User: I have a nanobody and its target, a BolA family protein from an unclassified Polynucleobacter.

Target: MDTSNSTSRNGRIDKYEVALKQALPIDSLKIEDESHLHAGHVGAQGGAGHYRIFIKTPAFNGLTRVQQHRLVYDALSAWMPDEIHALAIVIQ

Starting nanobody: QVQLVESGGGLVQAGGSLTLSCVASGRTDSISTMGWFRQAPGKEREFVAAIISVNGRTNYADSVKGRFTISRDDAKNTVYLQMNSLKPEETAVYYCAATEYIAKIFRESDALYWGQGTQVTVSS

Co-folded model of the target and the binder:
Amino acid sequence: MDTSNSTSRNGRIDKYEVALKQALPIDSLKIEDESHLHAGHVGAQGGAGHYRIFIKTPAFNGLTRVQQHRLVYDALSAWMPDEIHALAIVIQ
Amino acid sequence: QVQLVESGGGLVQAGGSLTLSCVASGRTDSISTMGWFRQAPGKEREFVAAIISVNGRTNYADSVKGRFTISRDDAKNTVYLQMNSLKPEETAVYYCAATEYIAKIFRESDALYWGQGTQVTVSS
Repeated sequence: MDTSNSTSRNGRIDKYEVALKQALPIDSLKIEDESHLHAGHVGAQGGAGHYRIFIKTPAFNGLTRVQQHRLVYDALSAWMPDEIHALAIVIQ
Repeated sequence: QVQLVESGGGLVQAGGSLTLSCVASGRTDSISTMGWFRQAPGKEREFVAAIISVNGRTNYADSVKGRFTISRDDAKNTVYLQMNSLKPEETAVYYCAATEYIAKIFRESDALYWGQGTQVTVSS
């Protein structure tokens, strides 16, 4: 029941991974939900979350860190702020 | 390991203008969102304005839209808040805040680093 995962908090990561893989040639990708580290218990449950993305892609070659972050942001910005409240990017 | 230092606060007459500055030092390359919050006596700290480094997009509290402008000088690691047409109810301590997260809506709970604050007093 893969299509229902986009409505649950756990299914969001799969959707974001698909979007990033469609936008960028991915060498490695990991997305962590860090919501438990922020905002009290109520704010983290079922609402918009904090995500950290570990990503390696040849599309970053020759780009500044701001430009690298922008490529990731552009791929996911449609879900900000409704699902993704805050996004941290770790370039690998 | 980021330090934030605000300056530019002071006393101003209602209708006047004031520019606040916030200089970031330390591991500033990790900062993705910077902004301003304020706290009036007896009230909760509230969001004022933020700027995202990835595209320079800004966001403002409804109460300050059209009167306040946030901007960033990347070369100086400094964020500015230009405050125009100031009202007495905007008397508060203004705090600079920063986070590693890209956040279109910068919440107080997202802030990883805070300045000590600078007092702004708007006389009627």

How does it sit?

Advisor: All structures and binding effects here come from computed models of the complex, not from measurement. Numbering is sequential along each chain, not an antibody scheme.

The nanobody's CDR3 makes most of the contacts. Its E100 forms a salt bridge with target R52. Its Y101 lies against target H38, H50 and strand residues A86 to A88, hydrogen-bonding to E34 and H38. Binder I102 pairs backbones with target L87, while A103 touches A86. Binder K104 reaches target Y73, S77 and M80, I105 rests on P81, R107 meets H85, and D110 hydrogen-bonds to H50 and H85. From CDR2, V54 sits on the target helix carrying H69, R70 and Y73.

User: What does D110->R do in CDR3?

Advisor: The modelled interface deteriorates sharply. Aspartate accepts hydrogen bonds from the target's H50 and H85, whereas the arginine mutant has no reliable pose. A long, positive side chain probably suits these histidines poorly.

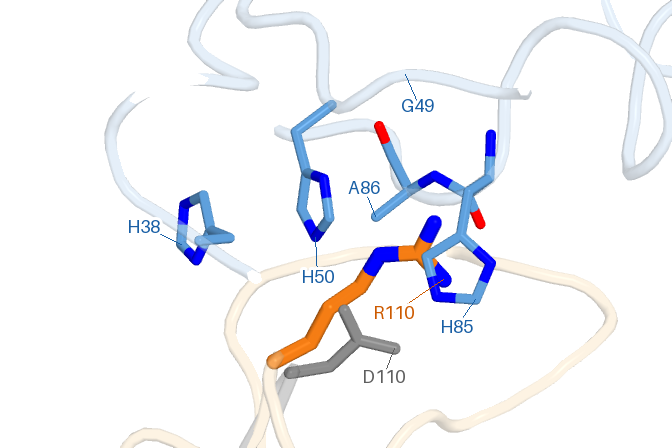
D110->R laid onto the earlier pose near target H50 and H85, with the old side chain gray, the new one orange and target residues blue. The close-ups each come from a single predicted structure, whose polar contacts are dashed; the discussion ignores those that don't recur across predictions.

User: And D110->Q together with S53->V in CDR2?

Advisor: Predicted affinity is much lower. Position 53 only grazes target V66 either way. Q110 keeps the bond to H50 but loses H85, and binder K104 loses its hold on Y73, S77 and the M80 backbone. Glutamine may be a poor substitute for a short carboxylate, though the mutations are not separated.

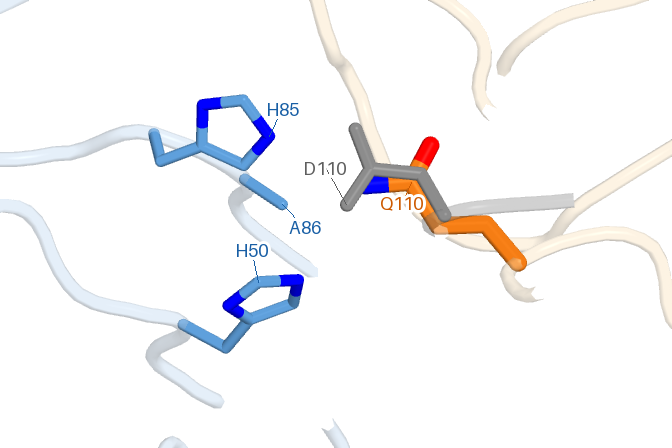
D110->Q beside target H50, H85 and A86.

User: What about N55->W in CDR2?

Advisor: This mutant is far less likely to bind, by the model. Asparagine skims target R70 and Y73, and tryptophan lies against both. Binder I102 and A103 gain contacts too, but V54 and K104 both come off Y73. The large ring may displace its neighbours.

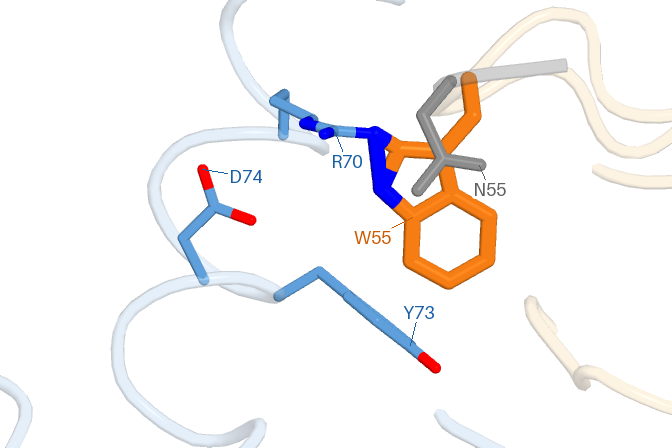
N55->W near target R70, Y73 and D74.

User: How do I105->L and S109->G fare together in CDR3?

Advisor: Predicted affinity is essentially unchanged. Leucine covers target P81 as isoleucine does, consistent with their similar size and hydrophobicity. G109 brushes H38, where serine has no steady contact, and binder K104 loses its bond to S77. Neither mutation is kept.

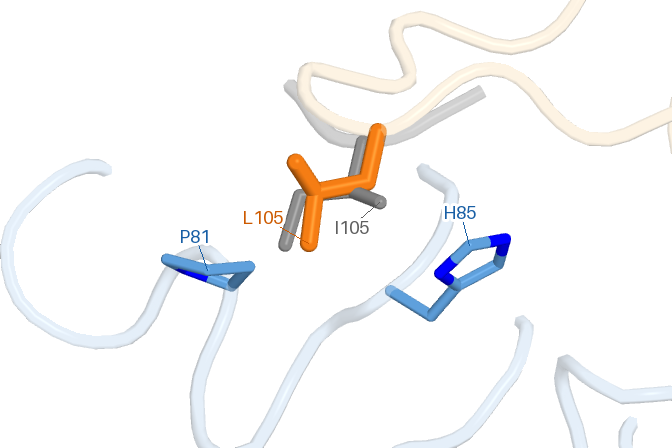
I105->L with target P81 and H85.

User: What happens with D110->E?

Advisor: The modelled interface deteriorates. Glutamate still hydrogen-bonds to both target histidines, but leans on H50 instead of H85, and binder K104 loses contacts with Y73, S77 and M80. With charge preserved, the extra length probably shifts the loop.

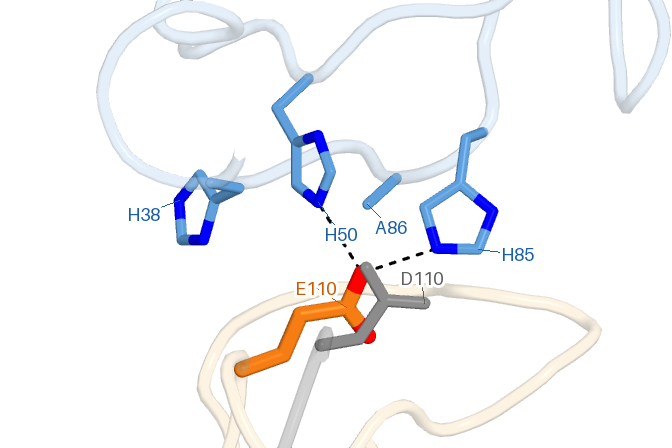
D110->E among target H38, H50, H85 and A86.

User: And N55->G?

Advisor: By the model, binding is less likely. Glycine faintly touches target V66 and R70 instead of R70 and Y73, and binder K104 loses its S77 bond. Such small contact changes explain little, though added loop flexibility could contribute.

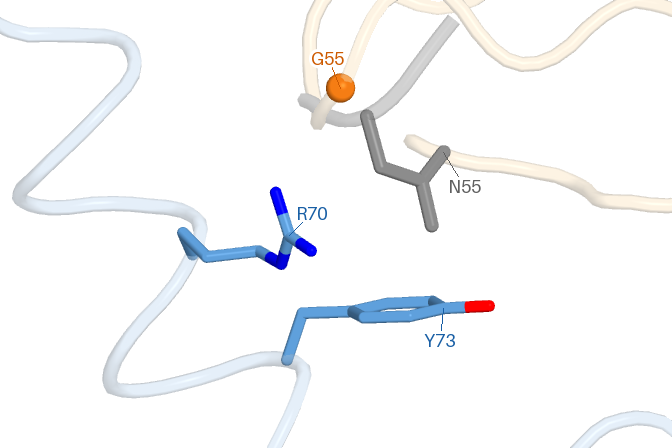
N55->G beside target R70 and Y73.

User: What about its neighbour, V54->D?

Advisor: Predicted affinity falls steeply. Valine nestles against target H69, R70 and Y73, but with aspartate the model cannot settle on a pose. Despite the arginine nearby, this spot seems to favor a nonpolar group, since burying a charge costs it its surrounding water.

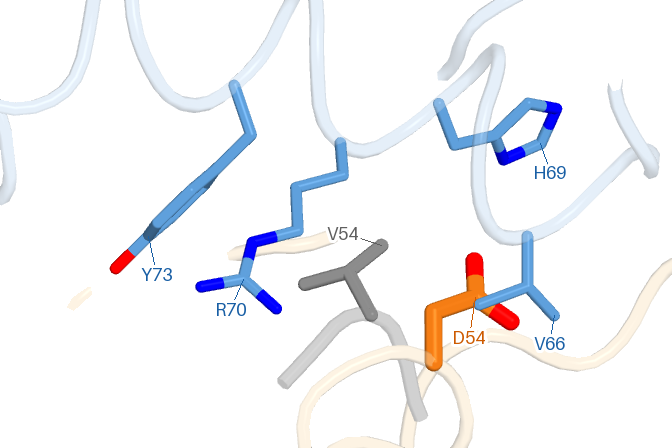
V54->D overlaid on the earlier pose, with target V66, H69, R70 and Y73.

User: Suppose CDR3 takes K104->F and R107->L.

Advisor: The modelled interface gets worse. F104 spreads over target Y73, M80, P81 and H85 and bonds to the H85 backbone, but lacks lysine's bonds to S77 and M80. L107 gives up H85 and just grazes H50. Binder D110 also loses H85, and I105 moves there from P81. New bonds from binder D29 and N55 apparently cannot offset this rearrangement, and neither mutation can be blamed alone.

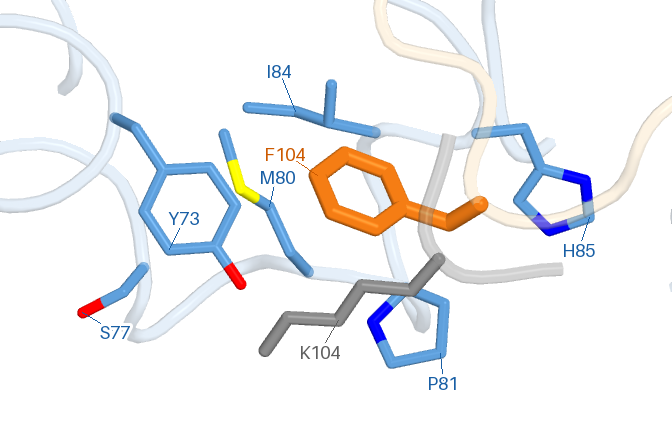
K104->F near target Y73, M80, P81 and H85.

User: And K104->R by itself?

Advisor: Predicted affinity is higher, and this mutant becomes the working design. Arginine still lies against target Y73 and M80, but hydrogen-bonds to Y73 in place of lysine's bonds to the S77 and M80 backbones. The backbone of binder D29 also gains a bond to R65. The broad guanidinium group plausibly suits the tyrosine while keeping the positive charge.

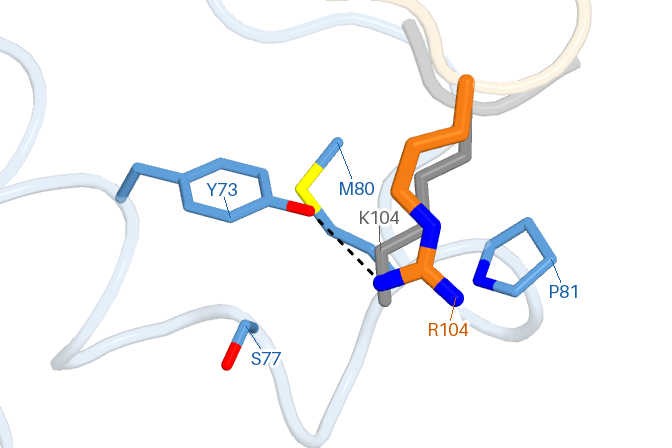
K104->R with target Y73, S77, M80 and P81.

User: What does I102->F do in CDR3?

Advisor: It makes binding far less likely, by the model. Isoleucine touches target Y73 while its backbone pairs with L87, and the phenylalanine mutant has no dependable pose. A rigid ring may fit awkwardly between helix and strand, though no contacts are available to confirm that.

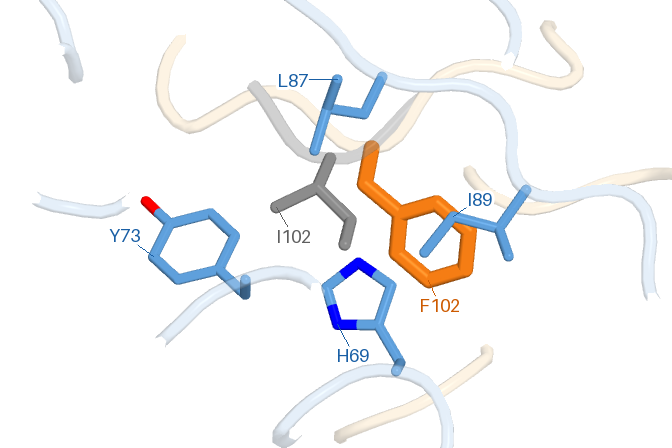
I102->F near target H69, Y73, L87 and I89.

User: And S109->I?

Advisor: The modelled interface deteriorates greatly. Serine just brushes target A39, and isoleucine finds no steady partner. Binder R104 takes over P81 from I105, and D110 no longer rests against H85. The effect looks indirect, perhaps from a branched side chain reshaping CDR3.

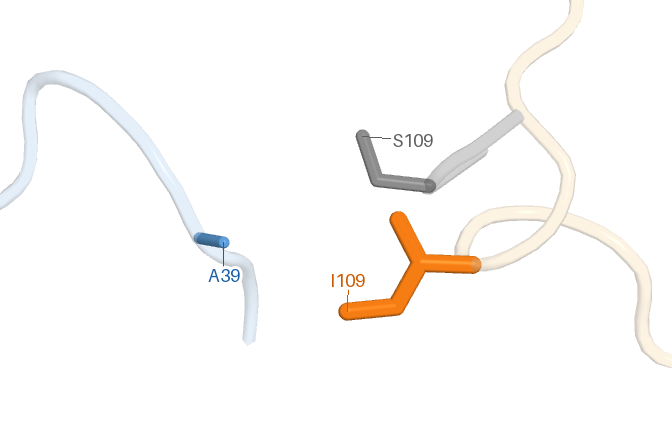
S109->I beside target A39.

User: How about E100->V with I102->Y?

Advisor: Predicted affinity is lower. V100 loses the salt bridge to target R52 and only skims L87 and A88. Y102 keeps the L87 backbone pairing, contacts H69, Y73 and I89, and hydrogen-bonds to H69, so a ring can fit here. Binder D29 loses its R65 bond. The missing salt bridge may outweigh the new contacts, but the pair leaves that unresolved.

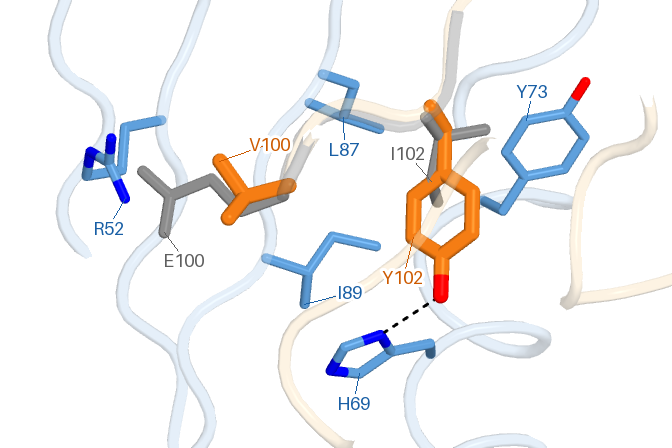
I102->Y and E100->V with target R52, H69, Y73, L87 and I89.

User: What about I102->S?

Advisor: The model rates this mutant much less likely to bind. The L87 pairing survives and the serine's backbone bonds to target Y73, but isoleucine's packing is gone. Binder V54 also comes off R70 and Y73, and R104 off M80. Isoleucine's nonpolar bulk probably supports the surrounding contacts.

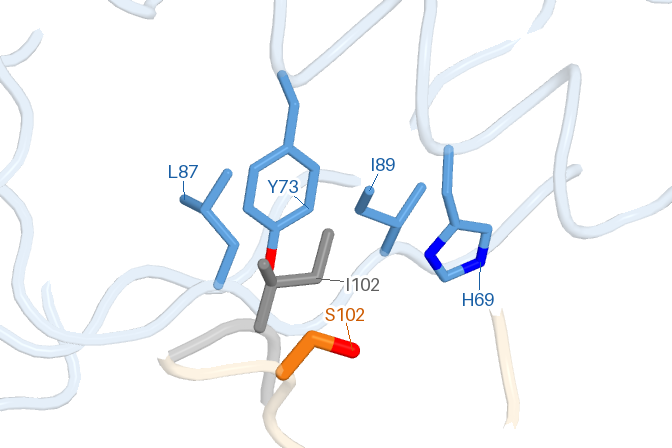
I102->S among target H69, Y73, L87 and I89.

User: What does S32->N do in CDR1?

Advisor: The modelled interface improves, so N32 joins R104 in the working design. Serine hardly reaches target H69, while the longer asparagine hydrogen-bonds to it. Binder D29 also trades its backbone bond to R65 for a salt bridge. Either polar contact could contribute.

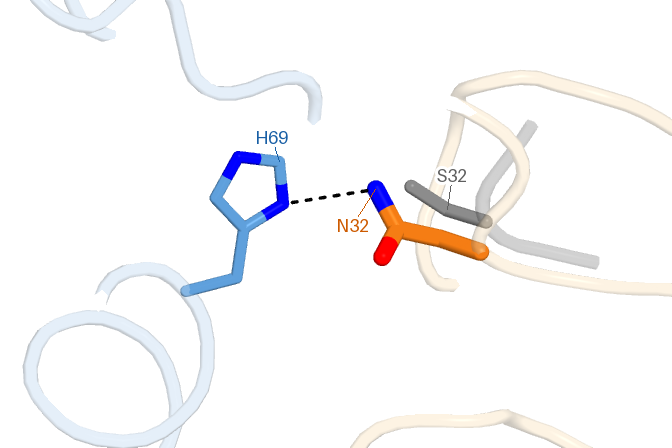
S32->N beside target H69.

User: And N55->D with Y101->F?

Advisor: This mutant is more likely to bind, by the model, and both mutations enter the working design. Where asparagine only skims target R70 and Y73, D55 rests on both and hydrogen-bonds to Y73, its charge plausibly suiting the arginine. F101 loses the bonds to E34 and H38 but keeps all the ring's packing, suggesting that the hydroxyl is dispensable. The credit cannot be divided between them.

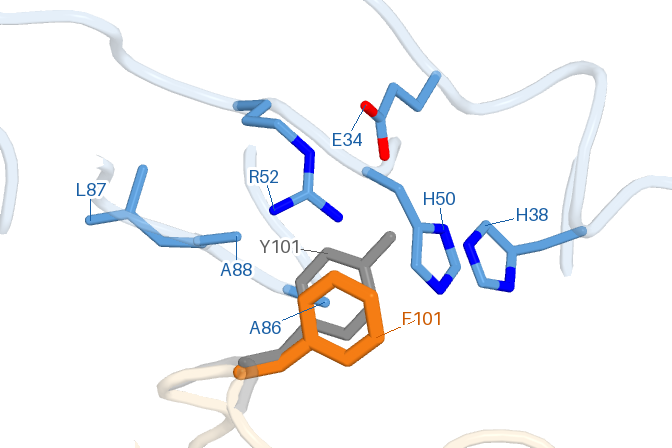
Y101->F with target E34, H38, H50 and A86 to A88.

User: What happens with V54->I and D55->P?

Advisor: Predicted affinity is far lower. I54 keeps target R70 and Y73 but loses H69 and the backbone bond to R70 that valine makes in the working design. P55 has none of aspartate's contacts. Binder E100 loses its salt bridge and I102 its packing on L87, despite small gains at A103 and R104. Proline may distort CDR2, though isoleucine could share the blame.

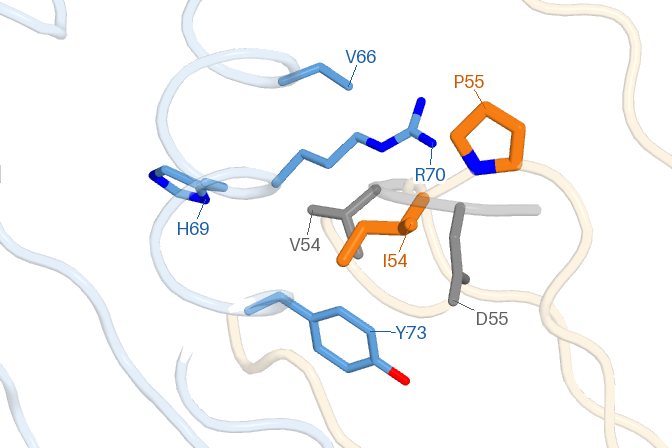
V54->I and D55->P near target V66, H69, R70 and Y73.

User: And S53->I?

Advisor: The modelled interface holds about level, and the working design stays. Both side chains merely graze target V66, while binder R107 gains a bond to H85. This tolerance of a branched residue suggests that D110->Q was the costlier partner of S53->V.

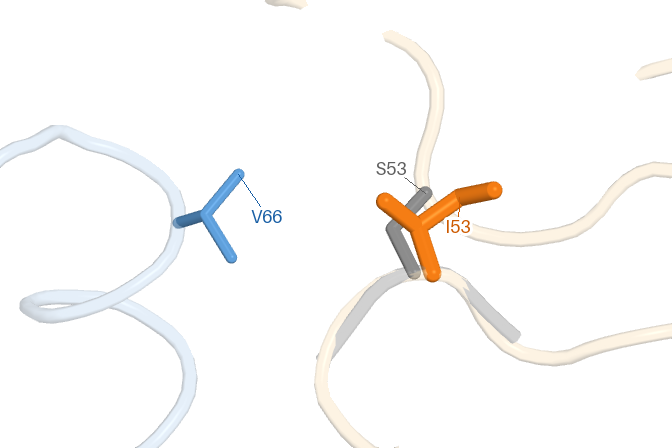
S53->I beside target V66.

User: What about reverting with N32->S?

Advisor: Predicted affinity stays about the same, and N32 is retained. The hydrogen bond to target H69 disappears, as do binder E100's salt bridge and F101's contact with L87. The contacts don't explain why this costs so little, and asparagine's advantage may depend on the other residues present.

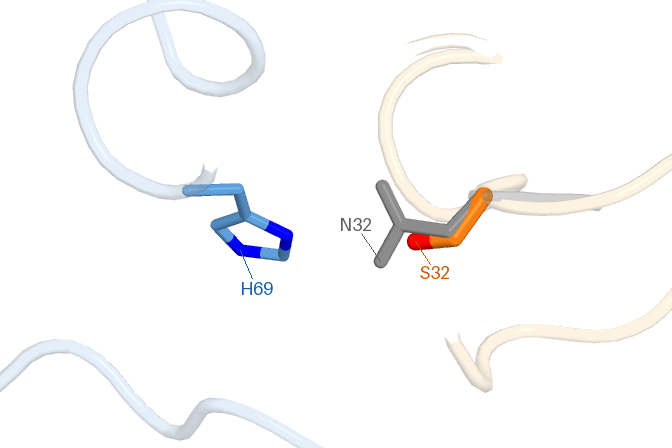
N32->S beside target H69.

User: Which design is best overall?

Advisor: The working design carrying S32->N, N55->D, Y101->F and K104->R. It has a confidently modelled interface and is predicted to be far more likely to bind than the starting nanobody.

Final nanobody: QVQLVESGGGLVQAGGSLTLSCVASGRTDSINTMGWFRQAPGKEREFVAAIISVDGRTNYADSVKGRFTISRDDAKNTVYLQMNSLKPEETAVYYCAATEFIARIFRESDALYWGQGTQVTVSS

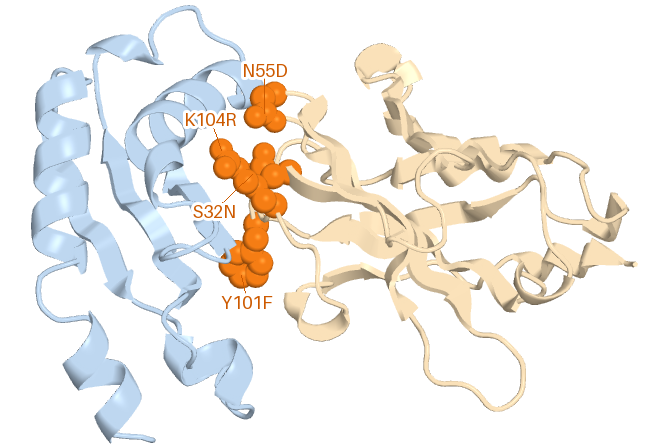
The whole final complex, with the target pale blue, the binder pale orange and side chains that differ from the start as orange spheres.

User: So what does this target want from a binder?

Advisor: The predictions favor compact nonpolar side chains against the target's helix: binder V54 on H69, R70 and Y73, and I102 on Y73, with its backbone paired to L87. They also favor an aromatic ring at binder 101 over target H38, H50 and A86 to A88, arginine at 104 by Y73 and M80, and a short carboxylate at 110 between H50 and H85.

Around that core, the best design places D55 by target R70 and Y73, an aliphatic residue at 105 on P81, and R107 on H85. Its E100 pairs with R52 and its N32 with H69, though neither contact appears indispensable.

The models argue against aspartate at binder 54, serine or phenylalanine at 102, longer side chains at 110, isoleucine at 109, and tryptophan, glycine or possibly proline at 55. Extra contacts at one position tend not to help when they come with losses nearby, especially at target Y73 and H85.